Target, the mRNA interferase YafQ from Actinomycetota: MLEIQFTPQFQKDSKRLSKKHYNLDLLKEVIDLVAEDTDESRSILRQRHNMHMLKGNWSGNNECHVANAGDWLVIWRTGNGLAVFQRTGPHDELFR

Starting minibinder, 63 residues: SLRERIAAAKRGERANQRAIHAVSKDPSYSKREAAPIMSALFTAWWPLFVLMIELEDALDADQ

Backbone model:
């Protein structure tokens, strides 16, 4: 299991989504899968959450969708036994 | 008070994070032994994180 860290921006994003009445339990579902970091959990992330690597100025980051929540993305990096969550929210807010 | 509740939630959140980190670094646990302990600690941590966000939102609205 990876250790979880949230960037200050991820915390601000989460607060914004909470104010908009997003169900943060759906976000936790993604975080749990990322932290588990098994062949099974990564398969679930790829198949149910459309996990993939980002390119360009986001190179080195992973992205996935929060399932059954419409336009809701999660961006994180992994390394050194850590998963560091960078951003979460609607596509247009993250990729402006 | 909202400030006291936020402070209590932050203390609980930090203590739980320290426990997760300590388990992850403890060589007396194999990865297989540590995984369920860290998972349980994260499950307990999450409602503190959400509560902290909700209380900070309430404090901001009370300006």
């Amino acid at each position: 299991m990876l250790e979880i860290q949230f960037t200050p921006q991820f915390q601000k994003d989460s607060k914004r989504l909470s104010k908009k009445h997003y169900n943060l339990d759906l976000l936790k579902e993604v975080i749990d899968l990322v932290a588990e970091d098994t062949d099974e959990s990564r398969s679930i992330l790829r198949q149910r959450h459309n996990m993939h690597m980002l390119k360009g100025n986001w190179s080195g980051n992973n992205e996935c969708h929060v399932a059954n929540a419409g336009d809701w993305l999660v961006i994180w990096r992994t390394g050194n036994g850590l998963a560091v969550f960078q951003r979460t929210g609607p596509h247009d807010e993250l990729f402006r | 008070s909202l400030r006291e509740r936020i402070a209590a939630a932050k203390r609980g959140e930090r203590a739980n994070q320290r426990a997760i980190h300590a388990v992850s670094k403890d060589p007396s646990y194999s990865k297989r032994e540590a995984a369920p302990i860290m998972s349980a600690l994260f499950t307990a941590w999450w409602p503190l994180f959400v509560l902290m966000i909700e209380l900070e939102d309430a404090l901001d609205a009370d300006q």

The site on YafQ combined the N-terminal residues M1 to F6, partly in a strand, with a helical surface between Q11 and D32. In the starting design, binder helix 2 laid F42, W45, W46 and F49 across a largely hydrophobic patch that included target I4, F6, L24, L27 and I31, then ran past target K15 and K19. From helix 1, binder H21 hydrogen-bonded to target E3. All structures and binding outcomes described here were predicted by computation, and none came from an assay. Each mutant was built on and compared with the baseline, the best design at that point.

With F42E+W45M applied, binding was predicted to be reduced. Binder F42 had contacted target M1, I4, K28, I31 and D32, and W45 had rested on target F6, but the mutant could not be placed reliably. Lost aromatic surface or a new carboxylate near target D32 may have been responsible, although the two substitutions were not separated.

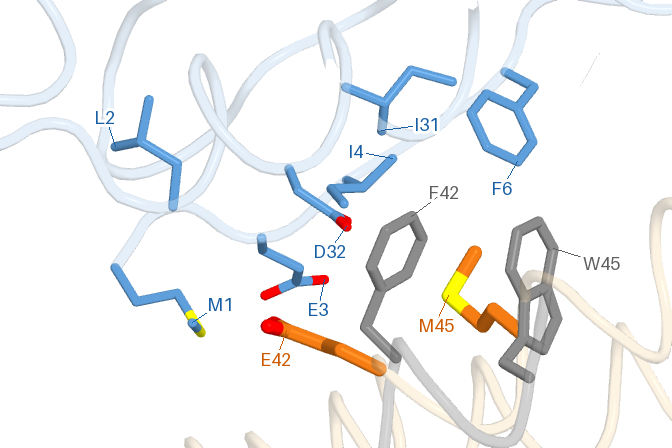
F42E+W45M near target I4, F6, I31 and D32, with old side chains in gray, new ones in orange and target residues in blue. Here and below, any dashes link polar atoms that lie close in one sampled model; the description keeps to bonds found in a majority of the models.

For the D57I mutant, the modelled interface bound far better. The helix 2 aspartate had lain against target K15 and K19 without a salt bridge. Isoleucine kept both contacts and added target S18, while binder S24 gained a hydrogen bond to target E3. The position probably suited packing against the aliphatic stems of the lysines more than pairing with their charges. D57I entered the baseline.

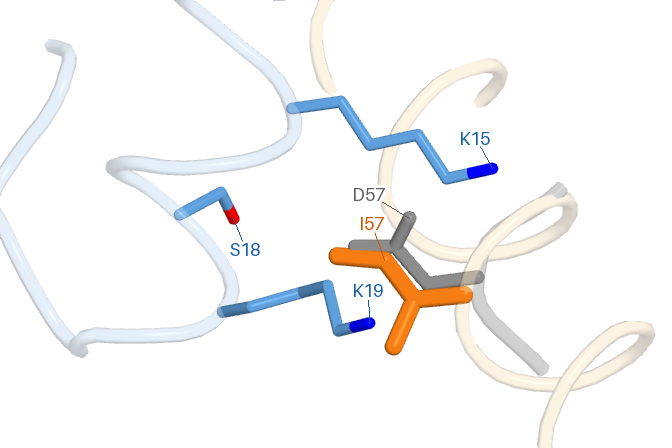
D57I with target K15, S18 and K19.

The affinity of the W46Y mutant was estimated to be far below that of the baseline. Binder W46 had spanned target F6, L24, L27, K28 and I31, and tyrosine gave no dependable binding mode. Its single ring presumably covered too little of this patch.

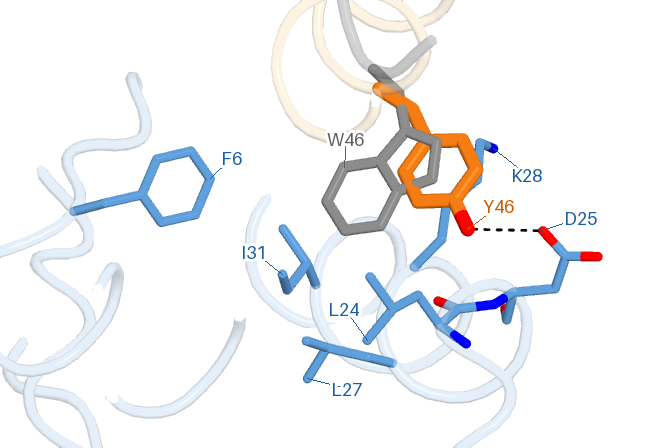
W46Y with target F6, L24, L27, K28 and I31.

Had I57V been made, binding would probably have been about the same. Valine retained target K19 but lost K15 and S18. New contacts from binder E56 to target K15 and binder D60 to target K19 may have compensated for the shorter side chain. The baseline kept I57.

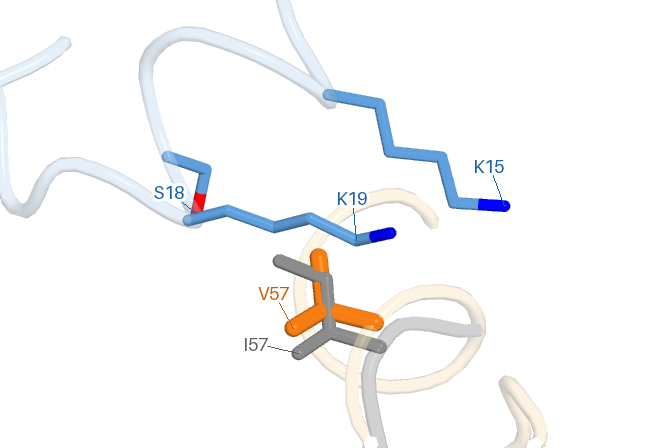
I57V with target K15, S18 and K19.

With W45Y+V50Y applied, predicted binding fell sharply. Binder Y45 kept target F6, added I4 and I31 and hydrogen-bonded to D32, while Y50 packed against target L24, which valine had only grazed. Contacts shifted elsewhere too: some formed, but binder S24 lost its bond to target E3 and binder F42 left target I31. The pair may have displaced the binder from its preferred seat.

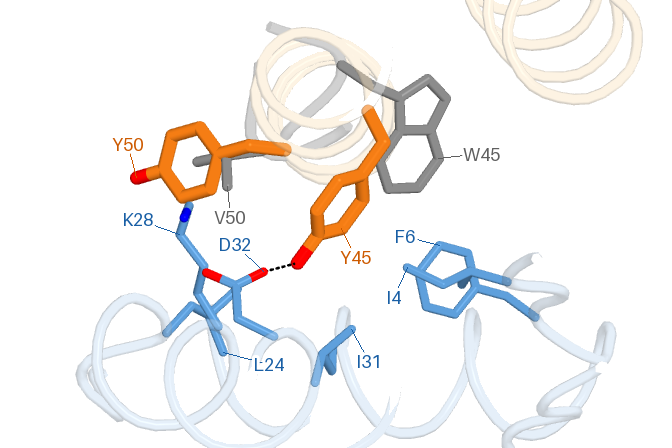
W45Y+V50Y with target I4, F6, L24, I31 and D32.

For the Q17S mutant, the computed interface bound far worse. Binder Q17, in helix 1, had only brushed target I4, yet serine left the complex without a reliable arrangement. So light a contact did not explain the size of the loss.

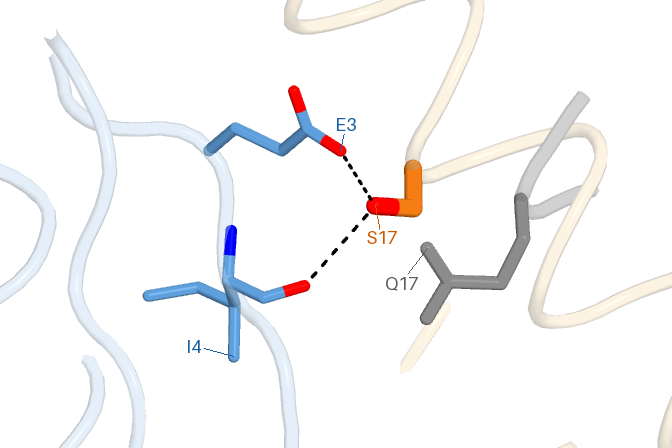
Q17S with target E3 and I4.

The S24R mutant had a much lower estimated affinity than the baseline. Arginine traded the serine's hydrogen bond to target E3 for bonds to the backbone of target M1 and L2, and lay against L2 and E3. Binder W46 meanwhile lost target F6, suggesting that accommodating arginine on helix 1 disturbed the packing of helix 2.

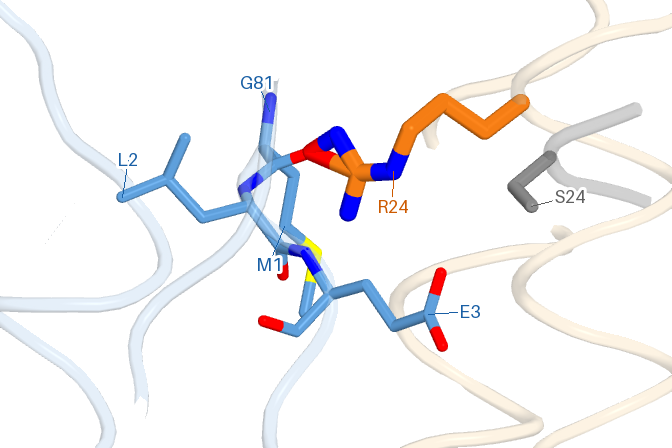
S24R with target M1, L2 and E3.

Had W46F been made, binding would probably have been severely compromised. No convincing complex remained to replace the indole's contacts around target F6, L27 and I31. As with tyrosine, aromatic character alone appeared insufficient.

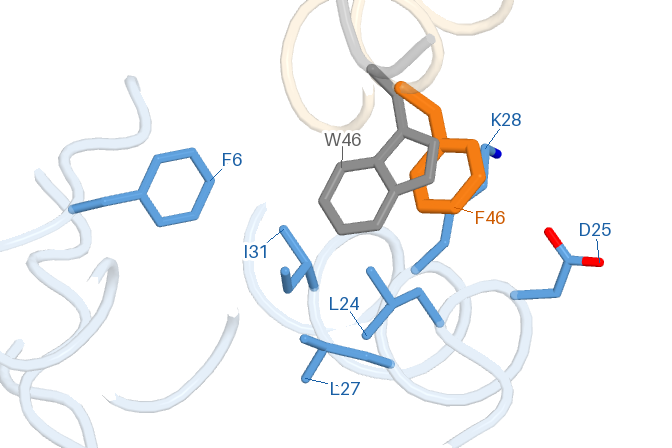
W46F with target F6, L24, L27, K28 and I31.

With W46I applied, binding was expected to be greatly reduced, and the binder's position became uncertain. Isoleucine is hydrophobic, but its short, branched side chain probably could not bridge target F6 and the helix bearing L24 and I31 as tryptophan had.

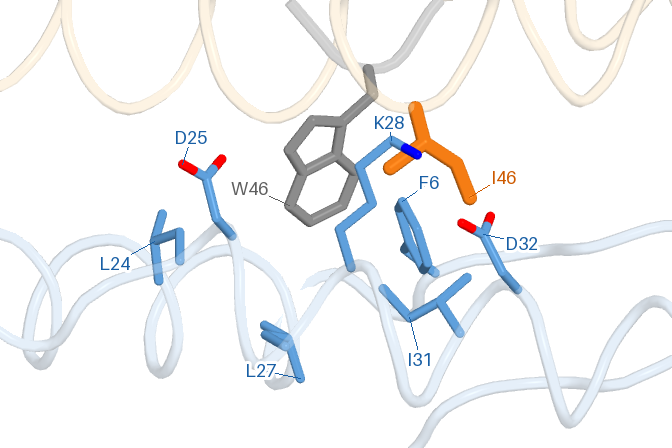
W46I with target F6, L24, L27, K28 and I31.

For the E56Y+I57Q mutant, the interface was predicted to bind far worse. Binder E56 had scarcely reached target K15, whereas I57 had packed along target K15, S18 and K19. The mutant yielded no trustworthy structure. A penalty for polarity at position 57 would fit the earlier mutants, but the tyrosine could also have contributed.

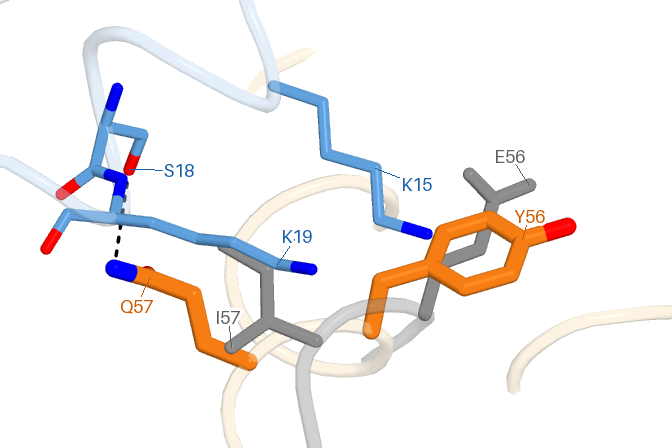
E56Y+I57Q with target K15, S18 and K19.

The affinity of the W45F mutant was estimated to be far above that of the baseline. Phenylalanine preserved the contact with target F6, which binder F42 now also reached. Binder S24 and E56 gained packing against target E3 and K15, respectively. The smaller nonpolar ring may have let its neighbours settle closer. W45F joined D57I in the baseline.

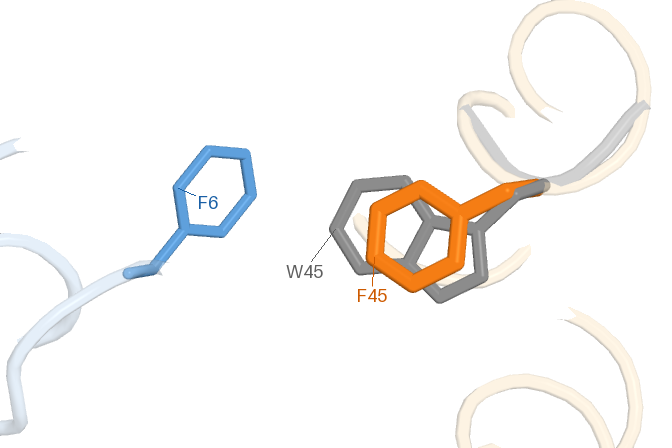
W45F with target F6.

Had H21R+T43D been made, binding would probably have changed little. Binder R21 replaced the histidine's hydrogen bond to target E3 with a salt bridge. Binder D43 formed another with target K28, which threonine had hardly touched, but also approached the like-charged target D32. Repulsion and the cost of desolvating charges may have offset the new pairs, and the mutant was not carried forward.

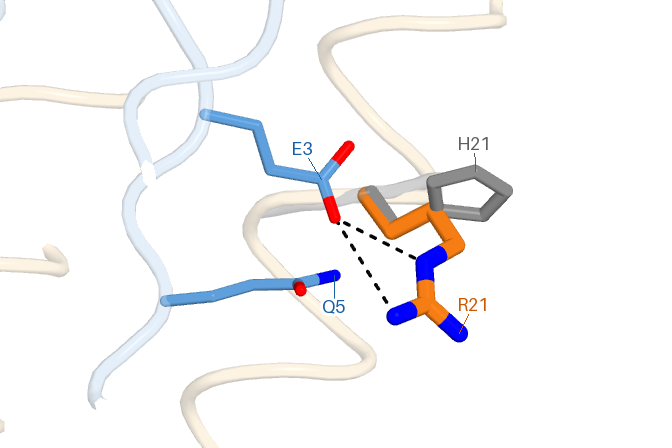
H21R with target E3 and Q5.

With T43D+M52R applied, predicted binding was enhanced. Binder D43 again paired with target K28 near D32, and R52 hydrogen-bonded to target Q11, where methionine had made only marginal contact. Binder V50 gained packing on target L24, while binder Q17 lost a bond to the target I4 backbone and E56 left target K15. The preceding mutant hinted that M52R mattered, but neither substitution was examined alone. Both entered the baseline.

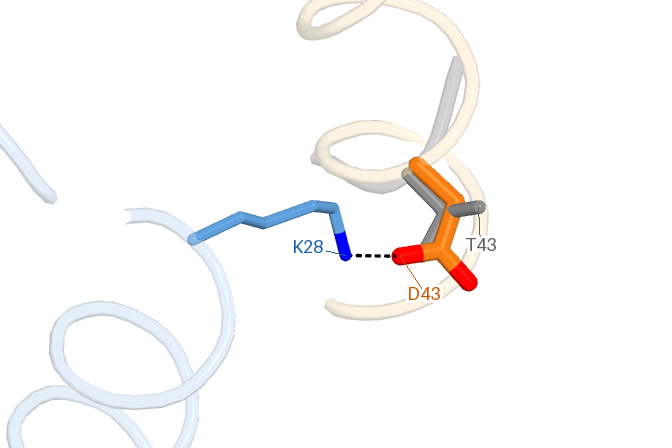
T43D with target K28.

For the F49V+R52E mutant, the modelled interface bound worse. Binder F49 had covered target F6 and S14, whereas valine only skimmed F6. Glutamate at 52 lost the bond to target Q11 and found no stable partner, and binder W46 lost a hydrogen bond to target D25. Either substitution could have accounted for the decline.

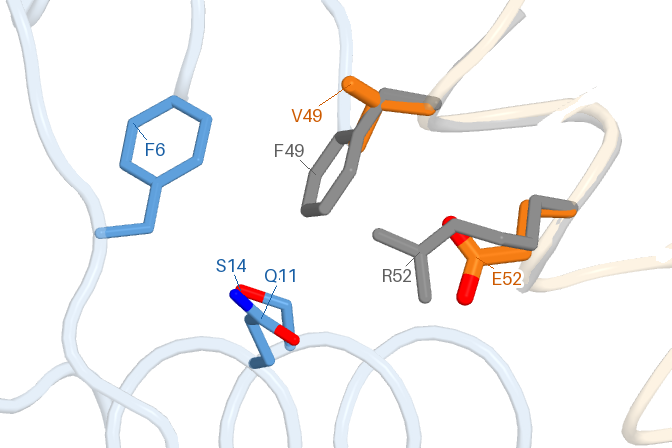
F49V+R52E with target F6, Q11 and S14.

The estimated affinity of the W46Q mutant was far lower than the baseline's. Tryptophan had combined broad hydrophobic packing with the bond to target D25, and glutamine gave no credible placement. An amide can donate a hydrogen bond, but presumably could not replace the indole's large, flat surface.

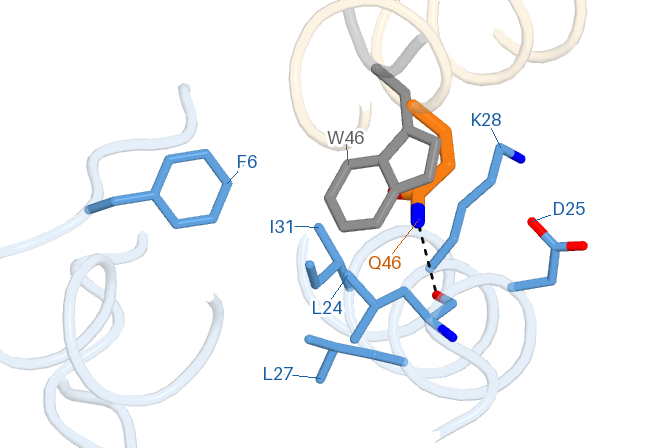
W46Q with target F6, L24, D25, L27, K28 and I31.

Had S24K been made, binding would probably have been essentially unaffected. Lysine lost the hydrogen bond to target E3 but stayed against it and bonded to the backbone of target M1 and G81. Positive charge alone therefore seemed not to explain the S24R result, although the baseline had since changed. S24 was retained.

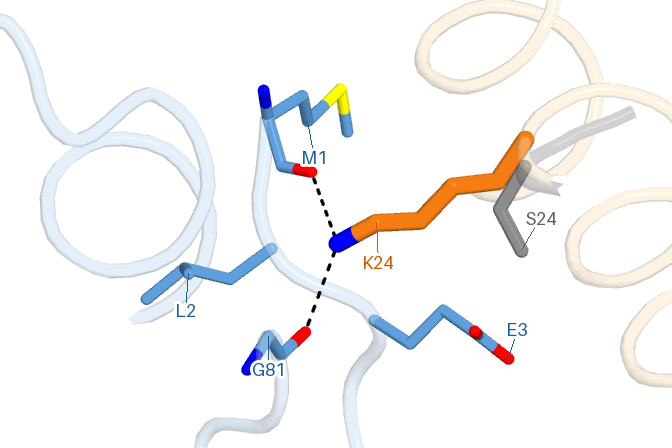
S24K with target M1, E3 and G81.

With F42I applied, binding was predicted to be maintained. Isoleucine kept target I4 but gave up F6, K28 and I31. Gains elsewhere may have made up the difference: binder Q17 bonded to the target I4 backbone, and binder I20 and A35 met target E3 and M1, respectively. The baseline kept F42.

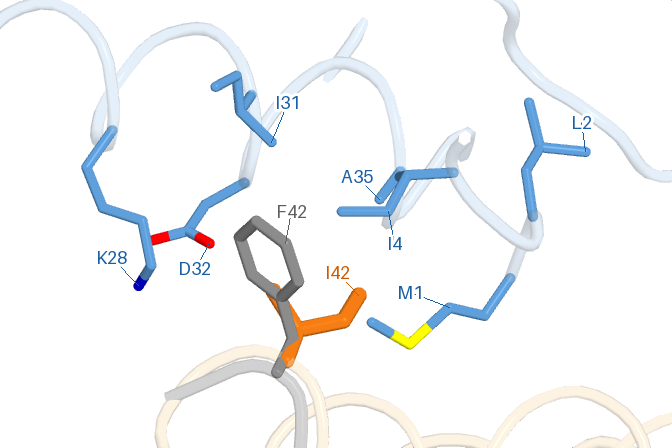
F42I with target M1, I4, K28 and I31.

For the Q17R+S24A mutant, the computed interface bound about as well as the baseline, which was retained. Binder Q17 had no persistent contact in this background, and arginine only grazed target I4 and Q5. Binder A24 still touched target E3 without the serine's hydrogen bond, suggesting that this bond was dispensable, at least alongside R17.

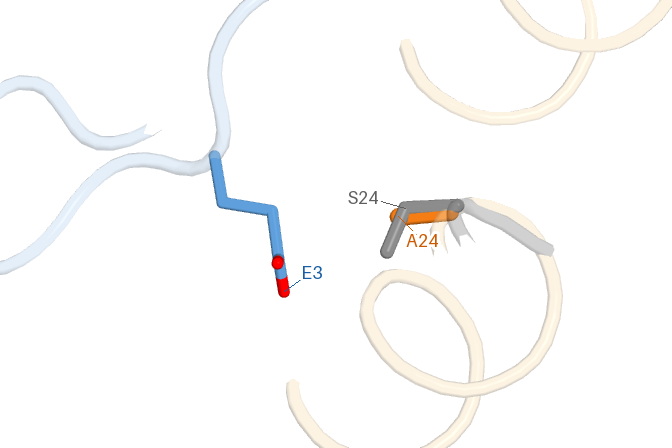
S24A with target E3.

The best design overall, predicted to bind far better than the start, carried T43D+W45F+M52R+D57I: SLRERIAAAKRGERANQRAIHAVSKDPSYSKREAAPIMSALFDAFWPLFVLRIELEIALDADQ

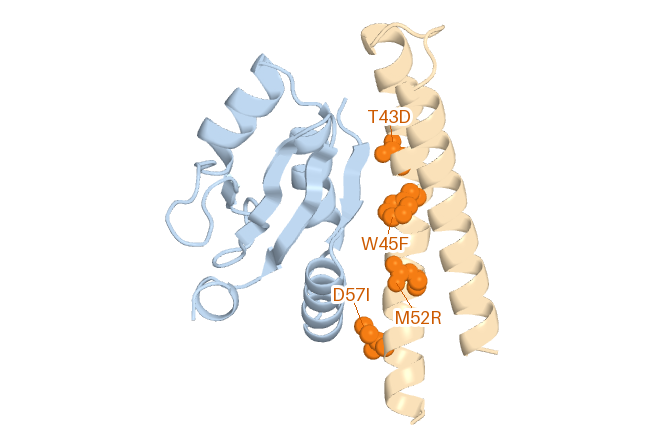
The final complex, with the target in pale blue, the binder in pale orange and side chains that differ from the start as orange spheres.

The predictions favored a binder whose helix 2 covered the hydrophobic surface around target F6, L24, L27 and I31. Tryptophan was strongly preferred at binder position 46 over tyrosine, phenylalanine, isoleucine and glutamine, whereas neighbouring position 45 did better with phenylalanine than with tryptophan. Position 42 accepted phenylalanine or isoleucine, and position 57 favored isoleucine or valine despite facing target lysines. Around this core, binder D43 and R52 were favored together, opposite target K28 and Q11. On helix 1, position 24 tolerated serine, lysine or, alongside R17, alanine.

The predictions argued against replacing binder W46, leaving aspartate at 57, or introducing serine at 17 or arginine at 24. On the weaker evidence of paired substitutions, they also disfavored glutamate at 42 or 52, a smaller side chain at 49, tyrosines at 45 and 50, and glutamine at 57 beside tyrosine at 56.